# A nanobody on the helical face of a DUF1801 protein

The surface covered by the nanobody was mostly helical, mixing hydrophobic and charged side chains, with loops at its edges. It belonged to a DUF1801 domain-containing protein from Alphaproteobacteria. All structures and outcomes here came from computer prediction, so the effects on binding are informed guesses that were never measured.

Target sequence: MTTTIGVSPPEPVREKFSSYAPALRPVLLRLRDLIFATAAETQGVGPLTETLKWGEPSYLTESSRSGTTLRLAPSKDGEGASLFVNCRTTLVDEWRTRYGDELTFIGTRELRLDPASPFPEEILRQCIGMALTYHLRKSAS

Starting nanobody: QVQLQESGGGLVQAGGSLRLSCAASGSVFGIIFMGWYRQAPGKQREFVAISFGRTTSAAGSVKGRFTISRDNAKNTVYLQMNSLEPEDTAVYYCNVADLGGEYWGQGTQVTVSA

Co-folded model of the target and the binder:
Amino acid sequence: MTTTIGVSPPEPVREKFSSYAPALRPVLLRLRDLIFATAAETQGVGPLTETLKWGEPSYLTESSRSGTTLRLAPSKDGEGASLFVNCRTTLVDEWRTRYGDELTFIGTRELRLDPASPFPEEILRQCIGMALTYHLRKSAS
Amino acid sequence: QVQLQESGGGLVQAGGSLRLSCAASGSVFGIIFMGWYRQAPGKQREFVAISFGRTTSAAGSVKGRFTISRDNAKNTVYLQMNSLEPEDTAVYYCNVADLGGEYWGQGTQVTVSA
Repeated sequence: MTTTIGVSPPEPVREKFSSYAPALRPVLLRLRDLIFATAAETQGVGPLTETLKWGEPSYLTESSRSGTTLRLAPSKDGEGASLFVNCRTTLVDEWRTRYGDELTFIGTRELRLDPASPFPEEILRQCIGMALTYHLRKSAS
Repeated sequence: QVQLQESGGGLVQAGGSLRLSCAASGSVFGIIFMGWYRQAPGKQREFVAISFGRTTSAAGSVKGRFTISRDNAKNTVYLQMNSLEPEDTAVYYCNVADLGGEYWGQGTQVTVSA
């Protein structure tokens, strides 16, 4: 099994993960697992669509339309494993306000992980959950 | 619409404890997270703690002293504040998100005297 919840990636996505540097691939795959786990644990999110956007693994809430797209890729400098969101959302600001002392946030679209550092699973679940529910949460604001 | 009712604030001496409560009522539909922010006079509102699904986090300035918990059956979140210090003096705001939106309470005053 390639995921904790038993979802196998489409072949193009699997090939993309296989292409990542050995230092980054395990962290990016762990982020993938956490995205699916968080979606399953968070009411209102439902099934995710996994595909490539701009050649990068992307996770969409097409069925529920609950959140914004999450995208996984190496950081621009090739040294980090990163989670990207749409730059027009307020998500990176929301994350930075809560977790700015714990995690590295770049610009308006990127959460960057150092593969040599411990994986901060609980905070990542919260960040991912906020992204996957972004549009639900903003509909009343 | 969702209404948030904070309670449990008040005046306490340094070293003391308070427990804040926030109950969500009305058209509440599928709570996603519940949490607390605070705002001291002349300062920006700052994050205190969040309960998201089965995980929790707290700001570094309150870790070890404040504990967040919630009762899903009552749609209520609690903030247990121990070892209070004068710098904890602020208005504490409840922040809740459900499947229909995100909401803020009107706040409850906590005052910690020396």

Numbering runs sequentially along each chain, without an antibody scheme. Mutations always refer to the binder, and each trial was compared with the parent, the best design up to that point.

## CDR3 and the target's R137 region

Trial 1, L99→N/G101→Y in CDR3, came out far behind in the prediction. L99 had rested against target Q43, while G101 only grazed target L136, R137 and A140. The variant had no reliable pose, but lost hydrophobic contact or added bulk could have been responsible.

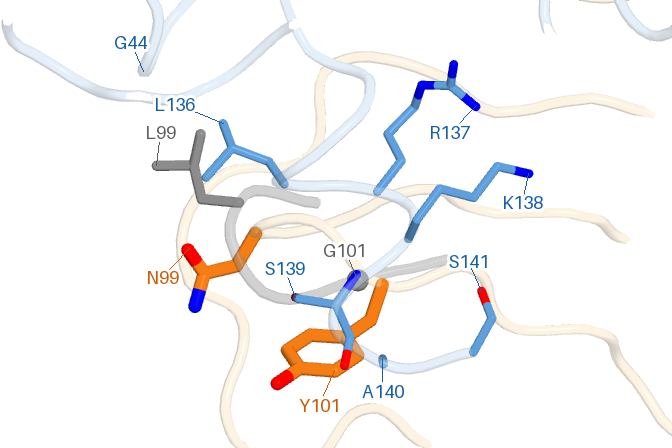
L99→N/G101→Y overlaid on the parent's pose near target L136 and R137, with old side chains gray, new ones orange and target residues blue. Throughout, dashed lines are the polar contacts of just the one model drawn; the discussion ignores those that don't recur across predictions.

In trial 2, F33→L/E102→P was expected to hurt badly, and the binder could not be placed with confidence. F33 in CDR1 had lightly touched target R98 and R137. Binder E102 in CDR3 had held target R137 through a salt bridge and a backbone hydrogen bond. Proline lacks both the charge and a backbone NH, making it the likelier cause.

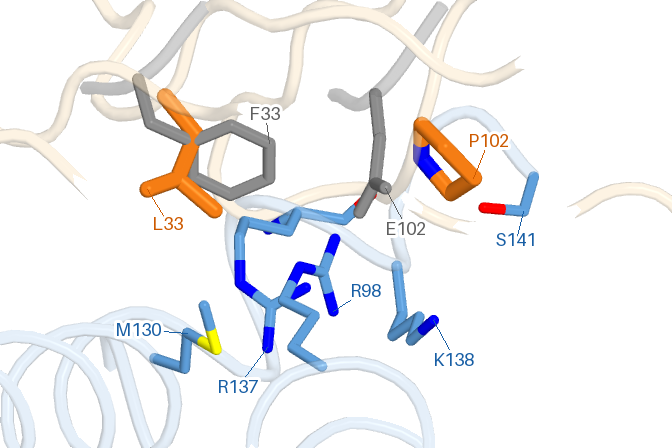
F33→L/E102→P on the parent's pose, with target R98, M130 and R137.

R54→T/D98→G ranked much lower in trial 3, with no dependable pose. R54 in CDR2 had paired with target E41, though close to the like charge of target R125. D98 in CDR3 had only brushed target L136. Losing the ion pair or loosening CDR3 may have contributed.

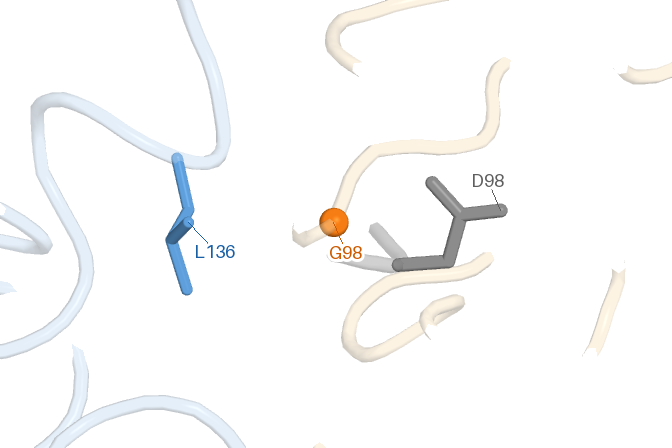
D98→G beside target L136.

Trial 4 combined A97→N/D98→W in CDR3 and was predicted to be very harmful. A97 had lain against target R137, and D98 had made little contact. Two larger side chains may have crowded the loop, although no clear pose emerged to confirm it.

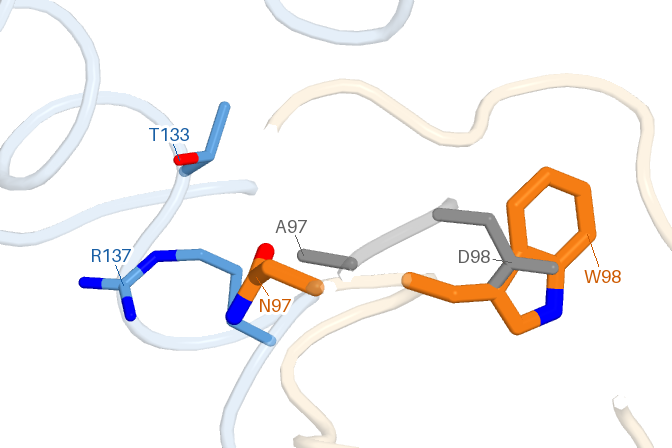
A97→N/D98→W on the parent's pose, with target T133 and R137.

## CDR2 and the flanking loops

Trial 5, G30→A/S57→F, came out ahead in the prediction and became the parent. In CDR1, A30 packed against target Q43, which glycine had barely reached. In CDR2, position 57 exchanged a hydrogen bond to target Q126 for packing against target Y99, E102 and I123. A ring plausibly suited that partly hydrophobic patch, but neither mutation was tested alone.

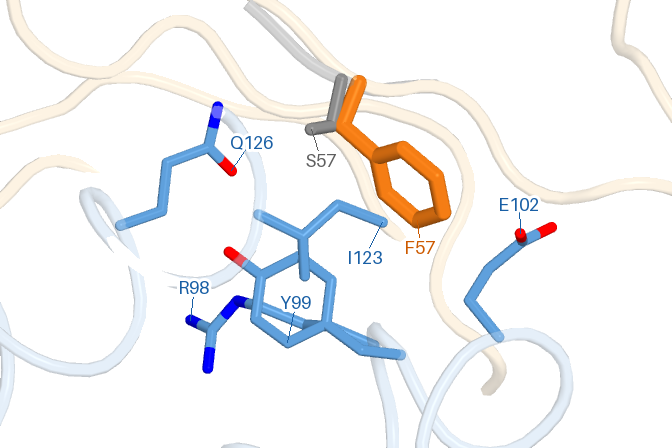
S57→F among target Y99, E102, I123 and Q126.

The CDR3 pair L99→Q/G101→N, in trial 6, was expected to give a much weaker binder. L99 had contacted target Q43 and G44, and G101 had skimmed the target's R137 region. As in trial 1, a polar residue at 99 together with a side chain at 101 left the pose uncertain.

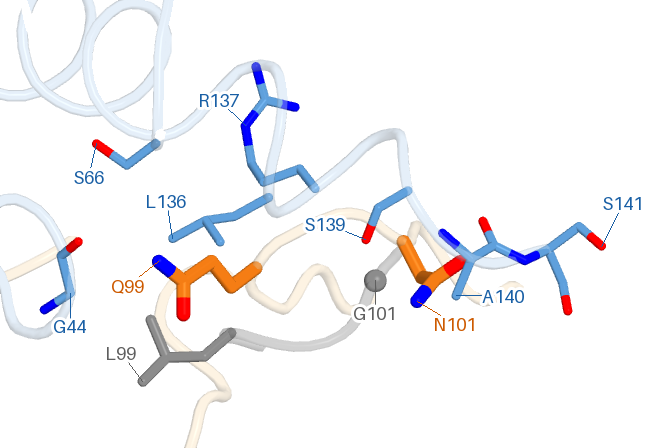
L99→Q/G101→N on the parent's pose, near target G44, L136 and R137.

Trial 7, I32→V/F57→G, ranked far lower and gave no trustworthy pose. I32 in CDR1 had packed against target T133 and R137, and F57 had covered the target's Y99 patch. Both mutations removed hydrophobic surface, which probably cost packing.

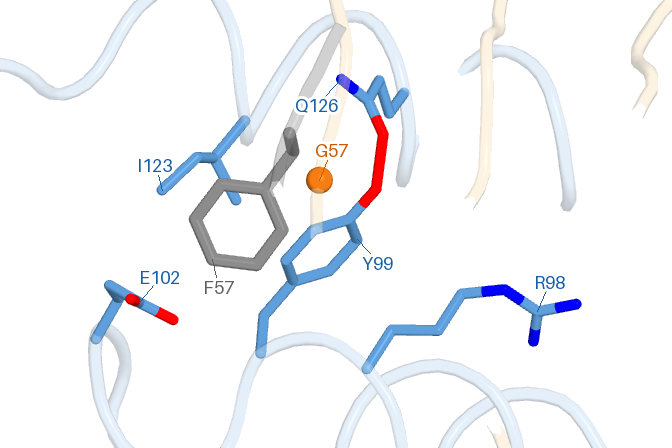
F57→G facing target Y99, E102 and I123.

For trial 8, F33→Q/T55→K was predicted to do substantial harm, and the placement became unreliable. F33 had rested on target R137, while T55 in CDR2 had touched target E122 and hydrogen-bonded to target Q126. Lysine might complement E122, but it could also be repelled by target R125, and glutamine offered no replacement for the ring.

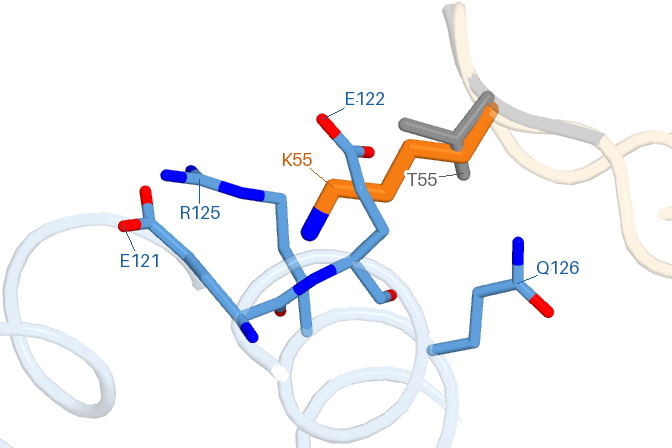
T55→K on the parent's pose, with target E122, R125 and Q126.

I32→L/I50→A fell far behind in the prediction for trial 9, without a settled pose. Leucine changed the branching of the side chain against target T133 and R137. Alanine shortened a CDR2 residue that had packed on target R98. Either could have spoiled a close fit.

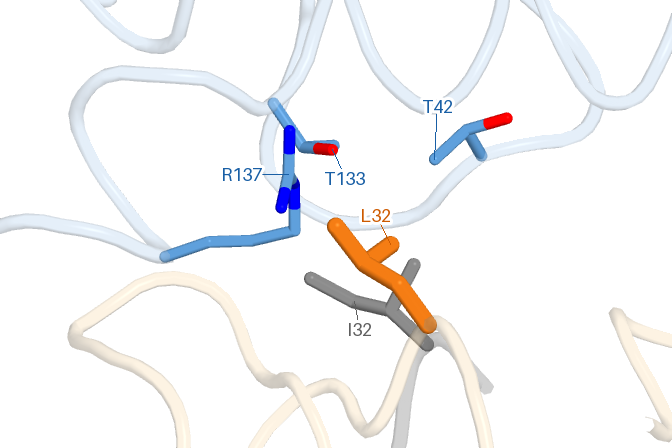
I32→L on the parent's pose, with target T42, T133 and R137.

## CDR2 along the target's Q126 helix

Trial 10, I50→Y/F52→L/L99→E, was expected to hurt severely. F52 in CDR2 had lain across target Q126, G129 and M130, where the absence of a side chain on glycine presumably made room for a flat ring. That ring was lost, bulk was added by target R98, and a charge replaced the leucine at target Q43 and G44. With no credible pose, these effects could not be separated.

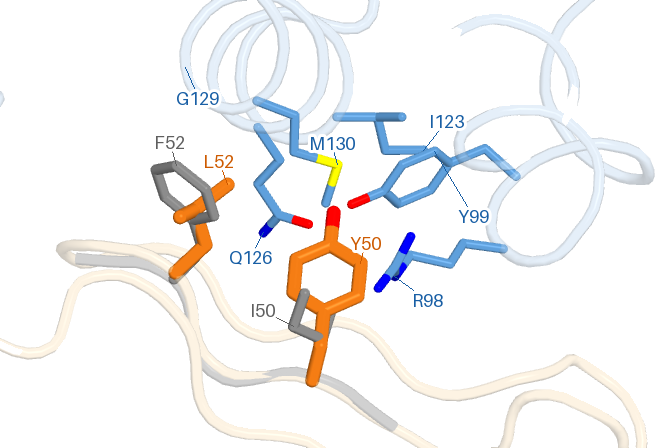
I50→Y/F52→L on the parent's pose, with target R98, Q126, G129 and M130.

In trial 11, T55→S/F57→Y/A97→L ranked much lower. Y57 kept the ring's packing and added a hydrogen bond to target E102, and L97 still touched target R137. Binder F47 and I50 gained contacts with target Y99 and Q126, respectively. However, S55 lost the hydrogen bond to target Q126, F52 left target M130, and binder E102 lost both its links to target R137. These losses apparently outweighed the gains.

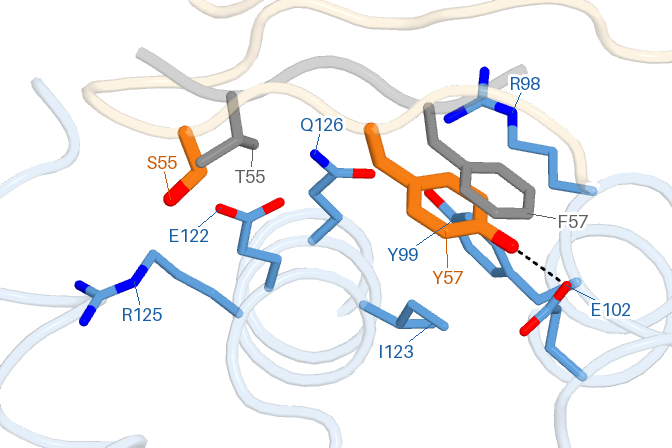
T55→S/F57→Y with target Y99, E102, E122 and Q126.

Trial 12, A30→Y/F52→Y, was expected to be a weaker binder. Y30 still contacted target Q43. Y52 stayed on target Q126 and G129 but lost M130, which binder F33 picked up. The added hydroxyl may have shifted the ring, though Y30 could also have contributed.

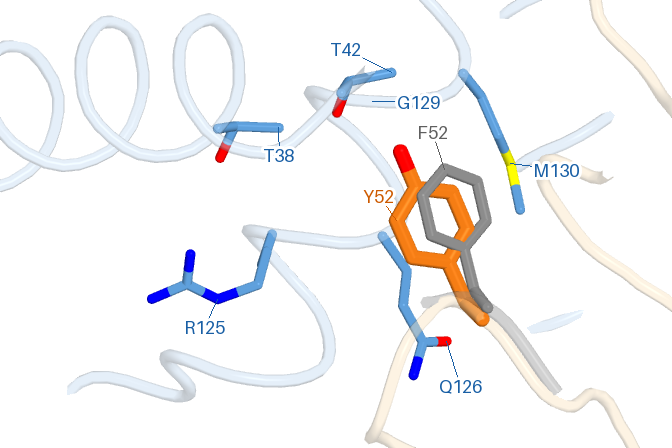
F52→Y beside target Q126, G129 and M130.

The CDR2 mutations F52→S/T56→S/F57→V came out far behind in trial 13, with no convincing predicted pose. T56 had hardly touched target Q126, so removing the rings from the target's G129 and Y99 patches seemed the more probable cause.

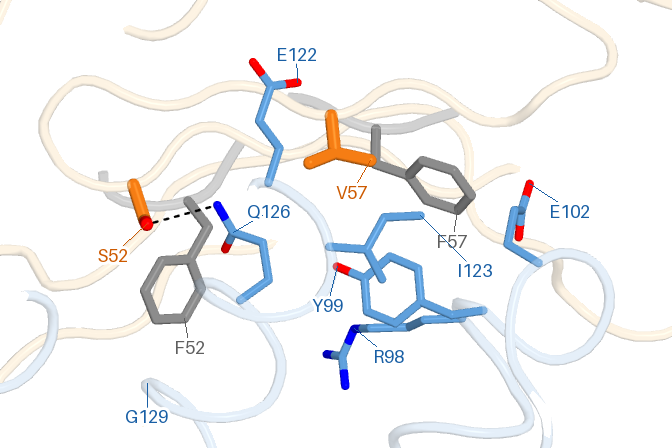
F52→S/F57→V with target Y99, I123, Q126 and G129.

## The CDR2 rings and the CDR3 edge

Trial 14, R54→K/F57→H/G100→H, ranked higher and was carried forward. H57 preserved the packing on target Y99, E102 and I123 and added a hydrogen bond to the backbone of target R98. In CDR3, H100 kept glycine's backbone bond to target S139. Neither the parent's R54 nor the new lysine made lasting target contact. The new bond may have helped, but the trial did not isolate it.

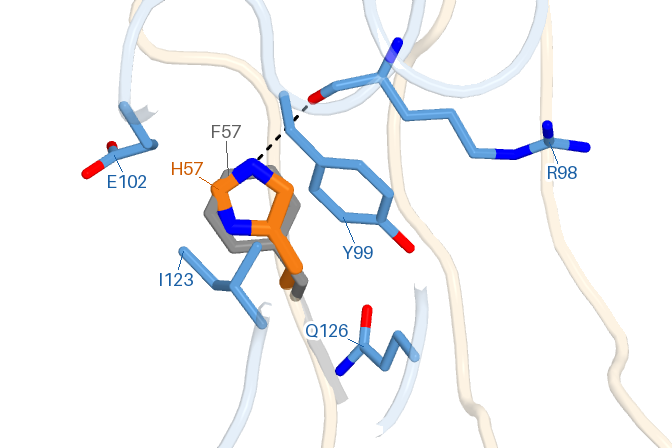
F57→H with target R98, Y99, E102 and I123.

I32→L/F52→Y/G101→D was predicted to be strongly harmful in trial 15, and no firm pose remained. It altered the packing residues at target T133 and G129, repeating two earlier mutations. G101 had formed a backbone hydrogen bond with target L136 in this parent, perhaps in a conformation that aspartate disfavored.

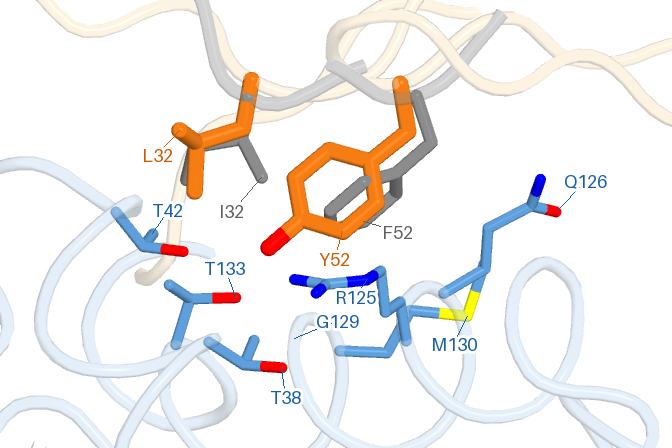
I32→L/F52→Y on the parent's pose, with target Q126, G129, M130 and T133.

Trial 16, H57→F/D98→T, was expected to help and became the parent. F57 kept the same packing without histidine's hydrogen bond, and T98 lightly touched target L136 and R137, where aspartate had made no stable contact. Binder F33 gained target M130, and L99 gained target T133 and L136. Meanwhile, binder A30, I32 and N95 lost their links to target Q43, R137 and R98, respectively. Threonine may have let CDR3 settle closer, although it was not tested alone.

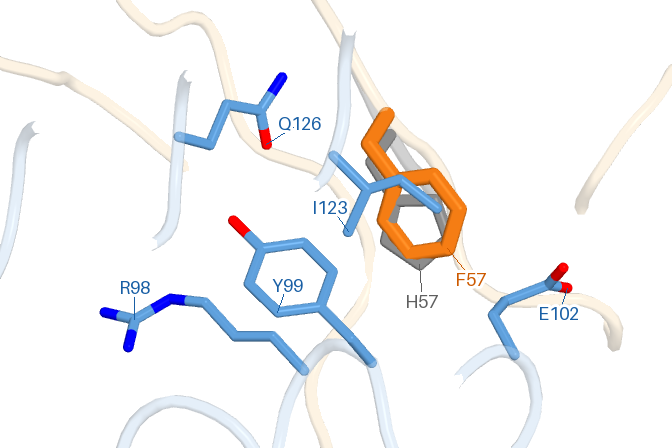
H57→F with target R98, Y99, E102 and I123.

In trial 17, F52→Y/E102→N ranked far lower and lacked a reliable pose. Binder E102 had formed salt bridges with target R137 and K138, despite the nearby negative charge of target E94. Neutral asparagine could not replace them, and tyrosine may again have disturbed the fit at target M130.

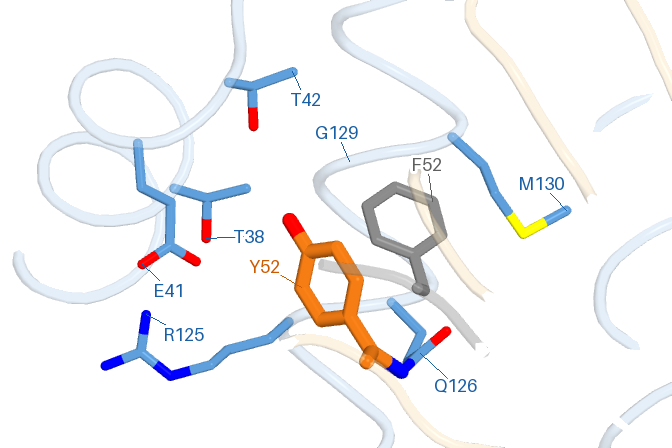
F52→Y near target Q126, G129 and M130.

Trial 18, F33→A/G101→V, was expected to be a far weaker binder, with its placement unresolved. F33 had packed against target M130 and R137, beyond alanine's likely reach. G101 had only grazed the target, but branched valine may have strained the loop.

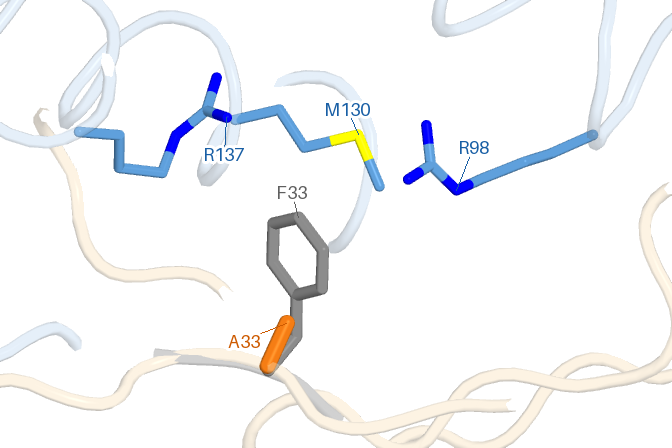
F33→A on the parent's pose, with target R98, M130 and R137.

## The interface as a whole

The best design came from trial 16 and carried G30→A/R54→K/S57→F/D98→T/G100→H. It ranked far higher than the start, with a confidently predicted interface.

Final nanobody: QVQLQESGGGLVQAGGSLRLSCAASGSVFAIIFMGWYRQAPGKQREFVAISFGKTTFAAGSVKGRFTISRDNAKNTVYLQMNSLEPEDTAVYYCNVATLHGEYWGQGTQVTVSA

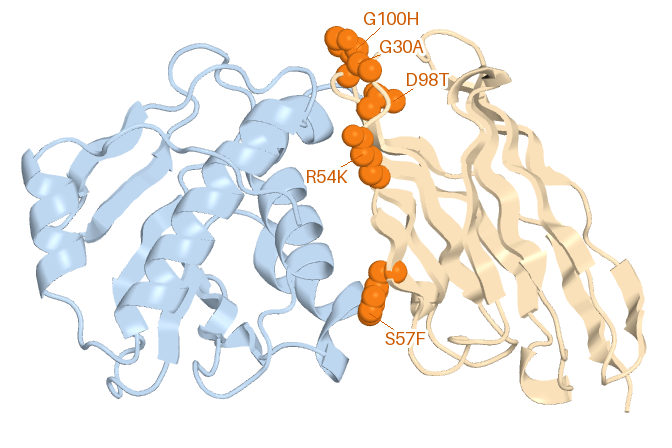
The final complex, with the target pale blue, the binder pale orange and side chains that differ from the start as orange spheres.

The predictions favored rings at three binder positions: phenylalanine at 52 over target Q126, G129 and M130; phenylalanine or histidine at 57 against target Y99, E102 and I123; and phenylalanine at 33 against target M130 and R137. Aliphatic packing came from binder I32 on target T133 and from L99 on target Q43, T133 and L136.

The favored polar contacts were an acid at binder 102 for target R137 and K138, and threonine at 55 for target Q126. The untested framework also contributed: Y37 hydrogen-bonded to target R98, F47 packed on target T97 and R98, and K63 paired with target E102.

The predictions argued against shrinking the rings, putting tyrosine at 52, making 99 polar, removing the charge at binder 102, or replacing I32 or G101. Every trial changed several residues, so these preferences rested on recurring patterns, with no single mutation's effect established.